# An antibody Fv at the surface of a DUF1858 domain-containing protein

The target, a DUF1858 domain-containing protein: MIKITSETKLSDILKEYPWLKDELVKISPKFKMLKTPIAKVMMRKVDISKMSKISEIDVNTIITKLNELIESHNNEN

The starting antibody Fv: VH: EVQLVESGGGLVQPGGSLRLSCAASGFTLSNYVIHWVRQAPGKGLEWVASISGDGGSTYYADSVKGRFTISADTSKNTAYLQMNSLRAEDTAVYYCARGPAYYNPEGLFAYWGQGTLVTVSS VL: DIQMTQSPSSLSASVGDRVTITCRASQSISNYLAWYQQKPGKAPKLLIYSASWLRSGVPSRFSGSRSGTDFTLTISSLQPEDFATYYCQQYYSTPYTFGEGTKVEIK

A model of the two together, with the target as the first chain:
């Protein structure tokens, strides 16, 4: 499990967990644009703090859900 | 997979001491906050203590301050609860629990062990 | 300290019923409210965090909501495996505190 903080880049998360790209909309529909191929450049600059601002969901909730999705996926596979 | 296994419970007289262990597997203990939560027989849940993953920050409920010490040994991937000056009201099942993420210091109990019973009785 | 007042202390319901359990915080806790399910002889299980966020693997019949300092756990159609004791818990600040619990029993 990689370490996820408010400063962790989304691109680093998706490099380790490429399947998570399709799960981002479960956190917020406002993340729909971030899972598209055209968002690749944007993802290098997007961290959890920016995801929090985009979605209006607090950083801790986003981090909790991301860790949960990763751990749930690893238990199933 | 994430697992927590408590051990070290038993029968002890008032004023006695006991050390509980929380053996972690499926994750690196130093990356997460570890908590102890207790439940007296037939009663609700009570938070007891927490330790940050680096071992640098510890937190205690007022009911146990000065008597209980939470610690961790990262080389054994194990957390401990040293309980001194035990009282009858400390009788409970003691659970260890893990937080949801290292950089989420919140007292959210995402994973729990099976619990270990501590009975403080003459 | 933040007191969590949970109600009711117990309820009886039939399979298929809609069940509502409430918690009130003695002060603002933002959305830092979790719900746990506990069956006899077992550890609690986290169902909901951040007031309304359902943990992965928890059935969609469970939902949580917040209105100010009032929080609600709803089970939309009670199933046999849902007979348990439910606890709310604030994690806004130490000491972390739980509600007294609500025992959900089969009618």
């Amino acid at each position: 499990m990689i370490k996820i903080t408010s400063e962790t880049k989304l691109s680093d998360i998706l490099k380790e967990y490429p399947w998570l790209k399709d799960e981002l909309v479960k956190i917020s529909p406002k993340f729909k644009m971030l899972k598209t191929p055209i968002a690749k450049v944007m993802m290098r600059k997007v961290d959890i703090s920016k995801m929090s601002k985009i979605s209006e969901i607090d950083v801790n909730t986003i981090i909790t859900k991301l860790n949960e999705l990763i751990e749930s996926h690893n238990n199933e596979n | 997979e994430v697992q927590l296994v408590e051990s070290g419970g038993g029968l002890v007289q008032p004023g006695g001491s006991l050390r509980l262990s929380c053996a972690a597997s499926g994750f690196t203990l130093s990356n997460y906050v570890i908590h102890w939560v207790r439940q007296a027989p037939g009663k609700g849940l009570e938070w007891v203590a927490s330790i940050s993953g680096d071992g640098g920050s510890t937190y205690y409920a007022d009911s146990v301050k000065g008597r209980f010490t939470i610690s961790a040994d990262t080389s054994k991937n194990t957390a401990y609860l040293q309980m001194n000056s035990l009282r009858a009201e400390d009788t409970a099942v003691y659970y260890c629990a893990r937080g949801p993420a290292y950089y989420n210091p919140e007292g959210l109990f995402a994973y729990w062990g099976q619990g270990t019973l501590v009975t403080v009785s003459s | 300290d933040i007191q969590m007042t949970q109600s009711p202390s117990s309820l009886s319901a039939s399979v298929g019923d809609r069940v509502t359990i409430t918690c009130r915080a003695s002060q603002s806790i933002s959305n830092y409210l979790a719900w746990y399910q506990q069956k006899p002889g077992k550890a609690p299980k986290l169902l909901i965090y951040s007031a309304s966020w359902l943990r992965s693997g928890v059935p969609s019949r469970f939902s949580g909501s917040r209105s100010g300092t009032d929080f609600t756990l709803t089970i939309s159609s009670l199933q046999p495996e849902d007979f348990a004791t439910y606890y709310c818990q604030q994690y806004y600040s130490t000491p972390y505190t739980f509600g007294e619990g609500t025992k959900v029993e089969i009618k």

The site centred on a helical stretch of the target from Asn60 to Asn75, flanked by helical Ile27 and by loop residues including Lys3, Thr5, Ile57 and Asp58. CDR-H3 reached Lys3, Thr5, Asn60, Thr64, Asn67 and Glu71, while VL, mainly through CDR-L2, covered the side bearing Ile27, Thr61, Lys65 and Glu68. Residues labelled VH or VL belong to the binder and are numbered sequentially along each chain; all others belong to the target.

Nothing was measured in a laboratory: every structure and outcome was a computed prediction. Each candidate was made from and compared with the reference, the best design up to that point.

## CDR-H3 and the VL surface beside it

The first candidate combined VH Y103V and VH L108R, and it scored far below the starting design. In CDR-H3, Tyr103 had rested against the target's Lys3 and Thr5, while VH Leu108 only grazed Thr64. The candidate had no reliable modelled pose, so its contacts could not be read. A shorter, branched side chain or a new charge near the helix could each have disturbed the loop.

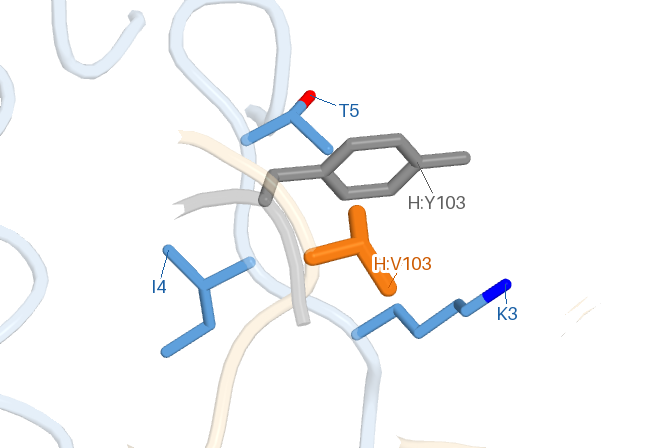
VH Y103V beside target Lys3, Ile4 and Thr5, with the old side chain gray, the new one orange and target residues blue. Each close-up shows one of several predicted models, with close polar atoms joined by dashes; only those that persist from model to model count as bonds in the text.

Pairing VH P100G with VL Y49S had a strongly negative predicted effect. VH Pro100 and the framework residue VL Tyr49 had both lain against Thr64, and the tyrosine also contacted and hydrogen-bonded to Glu68. No dependable pose emerged. Glycine loosens a loop and serine cannot fill a ring's space, so either may have weakened this shared contact.

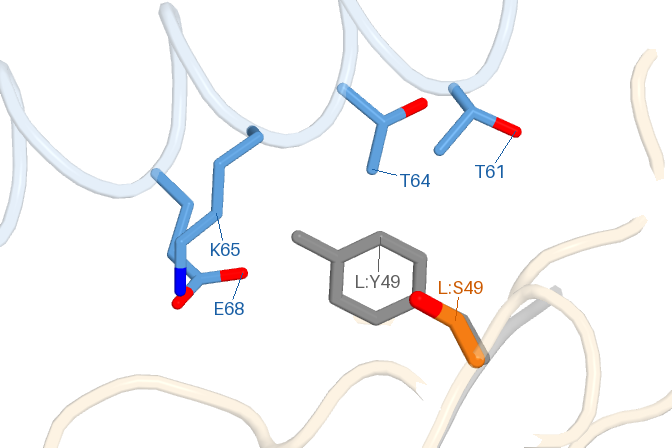
VL Y49S, laid onto the reference pose, with target Thr61, Thr64, Lys65 and Glu68.

VL W53I, in CDR-L2, was expected to be a much weaker binder. The tryptophan had spanned Ile27, Ile57, Thr61 and Lys65, and with isoleucine the complex could not be placed with confidence. Hydrophobicity alone was apparently insufficient; the patch may have needed a broad, flat side chain.

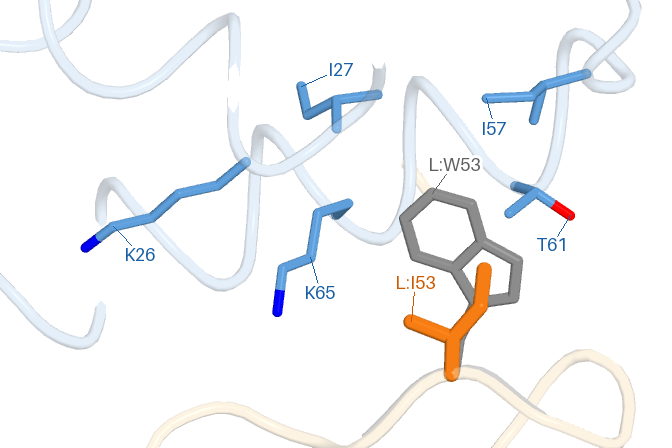
VL W53I, laid onto the reference pose, with target Lys26, Ile27, Ile57, Thr61 and Lys65.

VL Y32H together with VL S56R was predicted to be neutral. In CDR-L1, Tyr32 had brushed Asp58 and Asn60, and histidine brushed only Asn60. In CDR-L2, VL Arg56 kept the backbone hydrogen bond to Glu68 but lost the one from the serine side chain, instead hydrogen-bonding to Ser72 and forming a salt bridge with Glu76. VL Tyr49 also lost its close fit against Glu68. The gains and losses may have cancelled, and neither replacement was carried forward.

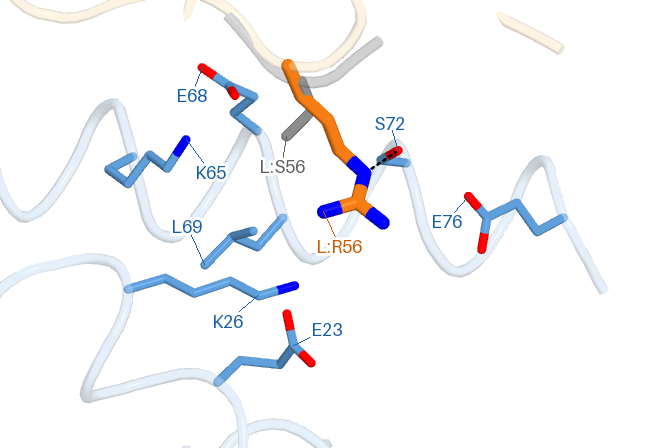
VL S56R with nearby target residues, including Glu68, Ser72 and Glu76.

## Around Asn60, Lys3 and Asp58

The predicted effect of VH N104E was strongly negative. This CDR-H3 asparagine had sat against Asn60, and the glutamate variant yielded no trustworthy pose. A longer, negatively charged side chain plausibly fitted poorly on a face already carrying Asp58, Glu68 and Glu71.

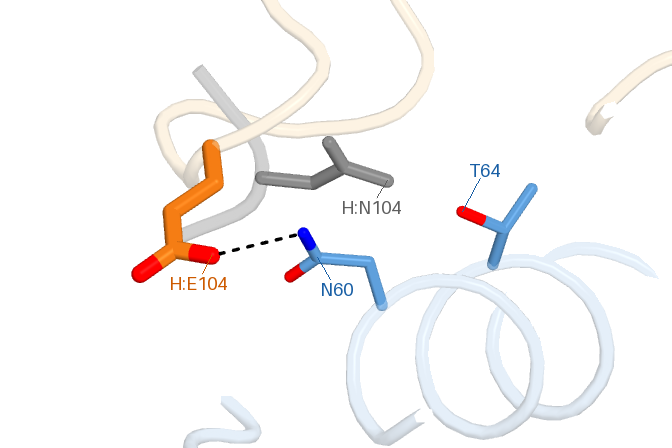
VH N104E beside target Asn60 and Thr64.

A candidate with VH Y102L and VL L54F scored far below the reference. VH Tyr102 had leaned on Lys3, and VL Leu54 had hydrogen-bonded to Lys65 through its backbone. With the pose uncertain, the loss of a ring in CDR-H3 could not be separated from the added bulk in CDR-L2.

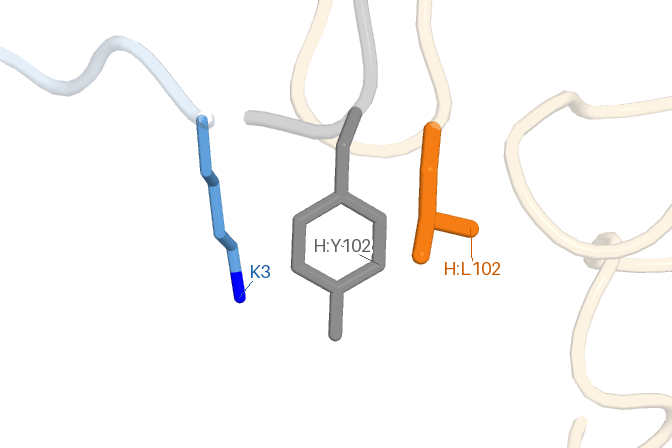
VH Y102L beside target Lys3.

VL N31K was predicted to be highly deleterious. The CDR-L1 asparagine had made a hydrogen bond to Asp58, and the lysine variant found no well-defined placement. Although lysine complements aspartate in charge, it may have been too long for this short-range contact.

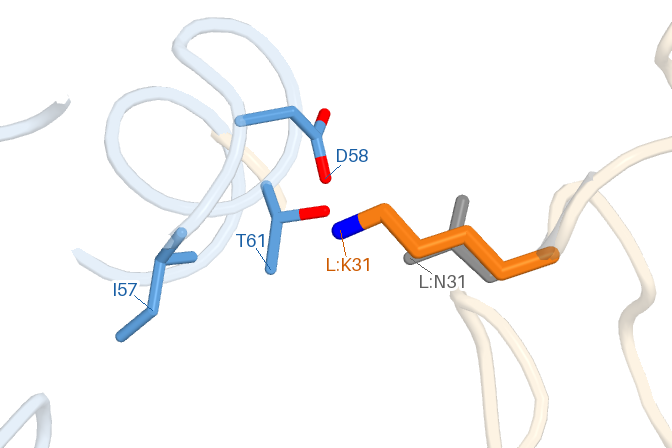
VL N31K, laid onto the reference pose, with target Ile57, Asp58 and Thr61.

## CDR-L2 and its surroundings

With VL W53Q, the Fv was a far poorer predicted binder. The tryptophan's contacts with Ile27, Ile57, Thr61 and Lys65 gave way to an unresolved pose. Flexible, polar glutamine probably offered the two isoleucines too little nonpolar surface, and like isoleucine it lacked a ring.

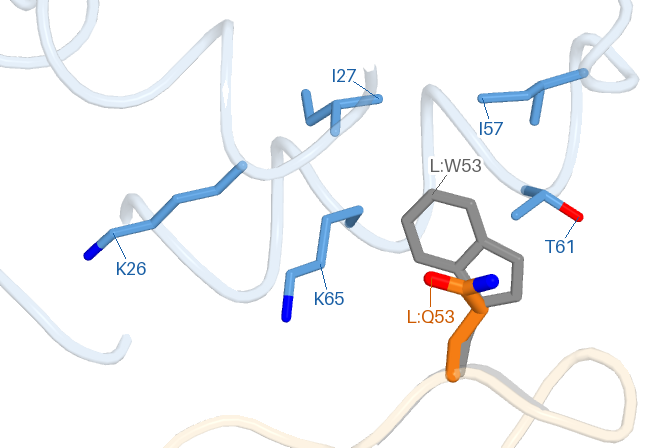
VL W53Q, laid onto the reference pose, with target Lys26, Ile27, Ile57, Thr61 and Lys65.

Combining VH Y32F and VL Y49I had a large negative predicted effect. VH Tyr32, in CDR-H1, had only skimmed Met1 and Glu71, whereas VL Tyr49 had engaged Thr64 and Glu68 closely. Again no convincing pose was found. Isoleucine supplies neither ring nor hydroxyl, making VL position 49 the likelier cause, though it was never changed alone.

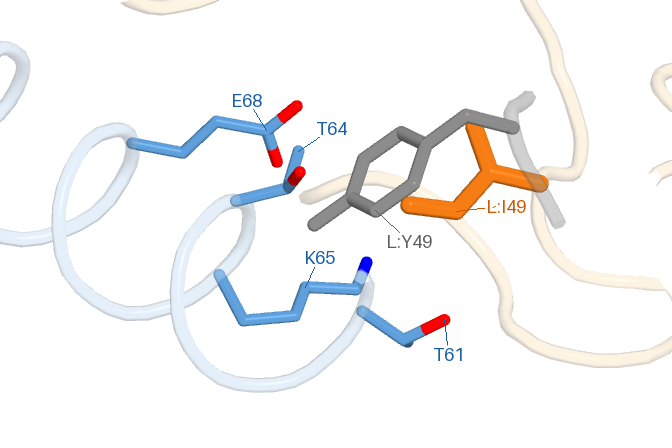
VL Y49I with target Thr61, Thr64, Lys65 and Glu68.

The candidate carrying VH E106K and VL L54V scored far above the reference and replaced it. In CDR-H3, Glu106 had contacted and hydrogen-bonded to Asn60, which lysine merely brushed. VL Val54 kept only a faint contact with Lys65 in place of the backbone hydrogen bond. Elsewhere, VH Asn104 gained a hydrogen bond to the Ile4 backbone, while VH Pro100 and VH Tyr102 lost contact with Thr64 and Lys3, respectively.

These contacts did not explain the gain. Reversing a negative charge near an acidic face might have helped, but neither replacement was tested separately.

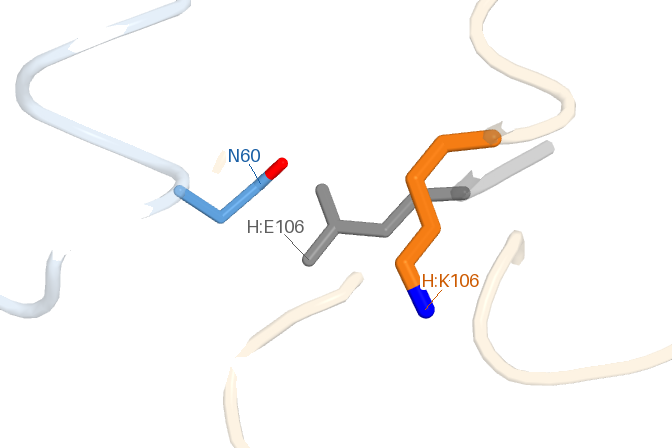
VH E106K beside target Asn60.

## The base of CDR-H3 at Glu71

VH Y111H scored about level with the new reference and was not kept. Histidine preserved the tyrosine's hydrogen bond to Glu71, suggesting that a smaller polar ring could do the same job.

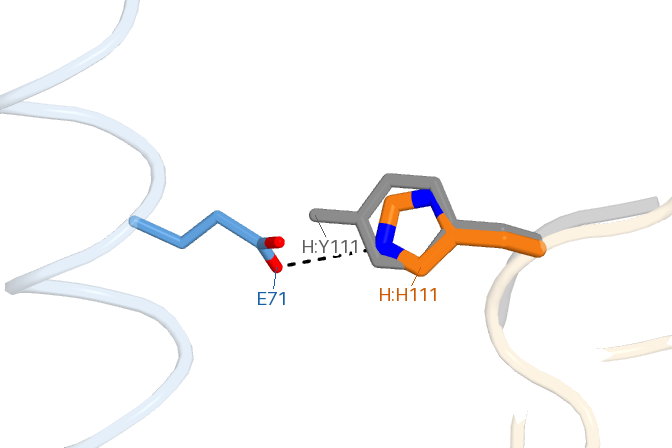
VH Y111H beside target Glu71.

VH Y111F was likewise predicted to be neutral and was set aside. Without the hydroxyl, the hydrogen bond to Glu71 became a glancing contact, while VH Tyr103 gained a hydrogen bond to the Ile4 backbone. The bond from VH position 111 therefore seemed dispensable, perhaps because VH Arg98 also served Glu71 or because the new bond compensated.

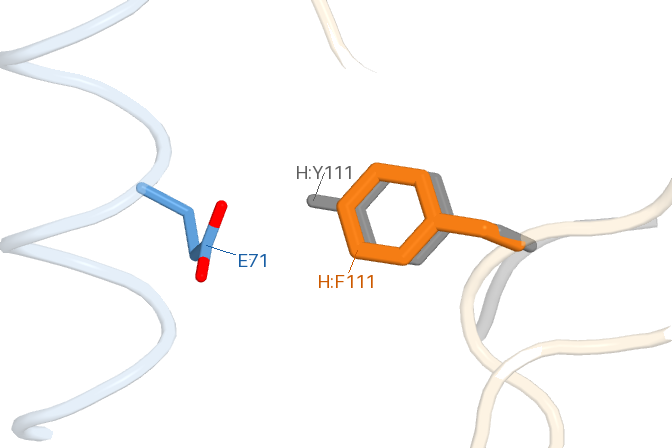
VH Y111F beside target Glu71.

## The Ile27 patch and the target's N-terminal loop

VL W53F was expected to be a stronger binder, and it became the reference. Phenylalanine retained the contacts with Ile27, Ile57 and Thr61 but gave up Lys65. VL Tyr32 settled against Asp58 and hydrogen-bonded to it, and VH Asn104 switched its hydrogen bond from the Ile4 backbone to Asn60. A smaller ring may have let the Fv seat better while keeping the flat surface that isoleucine and glutamine lacked, although those two were tried in the starting design.

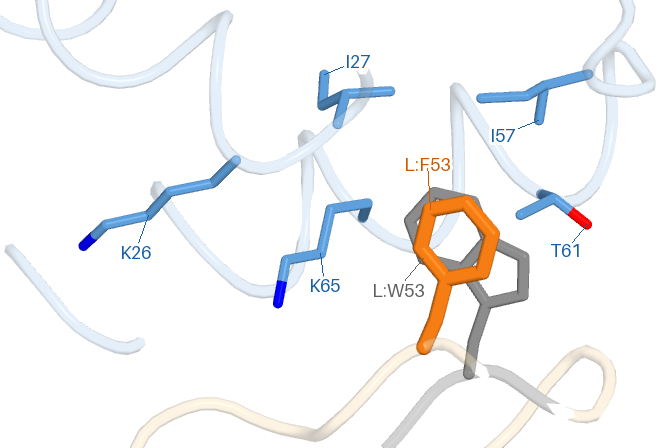
VL W53F with target Lys26, Ile27, Ile57, Thr61 and Lys65.

The predicted effect of VH Y103M was positive, and this replacement was also carried forward. The tyrosine had lain against Lys3 and Ile4, whereas methionine made no persistent target contact. Its neighbours gained instead: VH Pro100 met Thr64, VH Ala101 met Asn67 and VH Tyr102 met Lys3. A flexible side chain may have allowed CDR-H3 to settle closer. The ring was thus not essential here, so the first candidate's drop may have reflected valine's branching or the accompanying arginine.

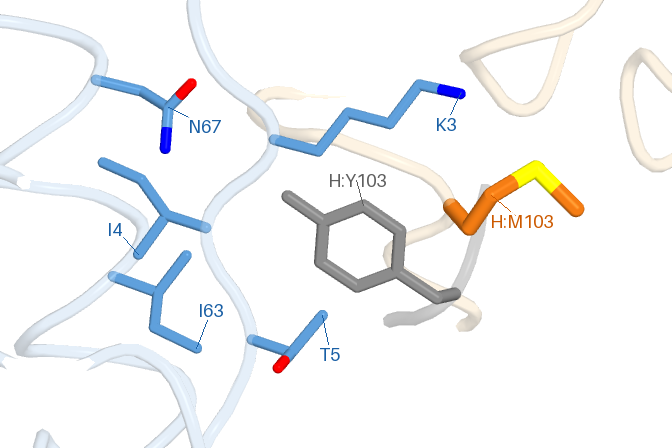
VH Y103M with target Lys3, Ile4, Thr5, Ile63 and Asn67.

VH Y102R with VL Y32R was predicted to be strongly deleterious. VH Arg102 kept the contact with Lys3 and hydrogen-bonded to the Met1 backbone, but lost Thr5. VL Arg32 formed a salt bridge with Asp58, replacing the tyrosine's hydrogen bond and its close fit against Asp58 and Asn60. VH Asn104 also lost its bond to Asn60. The new polar contacts apparently could not make up for these losses, though neither arginine could be blamed individually.

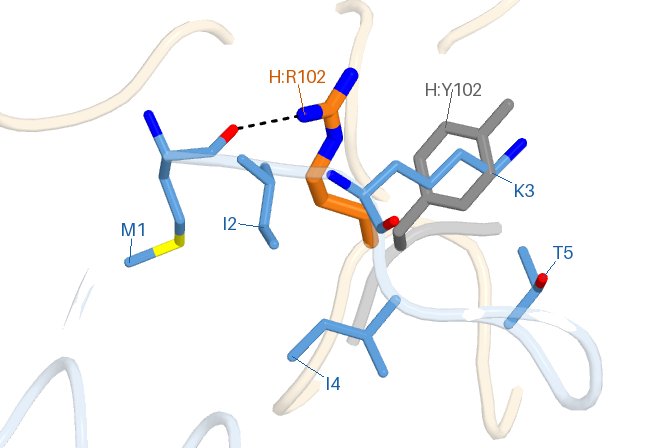
VH Y102R with target Met1, Ile2, Lys3, Ile4 and Thr5.

## The complete interface

The best design carried VH Y103M, VH E106K, VL W53F and VL L54V. It was a far better predicted binder than the start, with a confidently modelled interface.

Its sequence: VH: EVQLVESGGGLVQPGGSLRLSCAASGFTLSNYVIHWVRQAPGKGLEWVASISGDGGSTYYADSVKGRFTISADTSKNTAYLQMNSLRAEDTAVYYCARGPAYMNPKGLFAYWGQGTLVTVSS VL: DIQMTQSPSSLSASVGDRVTITCRASQSISNYLAWYQQKPGKAPKLLIYSASFVRSGVPSRFSGSRSGTDFTLTISSLQPEDFATYYCQQYYSTPYTFGEGTKVEIK

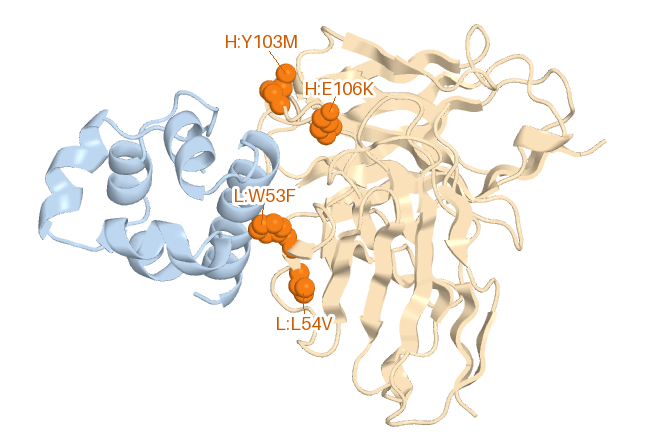
The whole final complex, with the target pale blue, the binder pale orange and side chains that differ from the start as orange spheres.

The predictions favored an aromatic ring at VL position 53 against Ile27, Ile57 and Thr61, with phenylalanine ahead of tryptophan. They favored short, neutral hydrogen-bonding side chains at VL Asn31 and VH Asn104, facing Asp58 and Asn60. They also supported flexible methionine at VH position 103 and the pairing of VH Lys106 with VL Val54.

The final model further relied on VL Tyr49 at Thr64 and Glu68, VL Tyr32 at Asp58, VH Tyr102 at Lys3 and Thr5, and VH Pro100 at Thr64. These looked worth keeping, though each was changed only alongside another residue. VL Ser50 at Thr61, VL Ser56 at Glu68 and the salt bridge from VH Arg98 to Glu71 added polar contacts, while VH position 111 tolerated all the rings tried.

The predictions argued against isoleucine or glutamine at VL position 53, glutamate at VH position 104 and lysine at VL position 31. Despite the acidic site, neither candidate that added an arginine salt bridge came out ahead, so the predictions favored preserving close fit over simply adding charge pairs.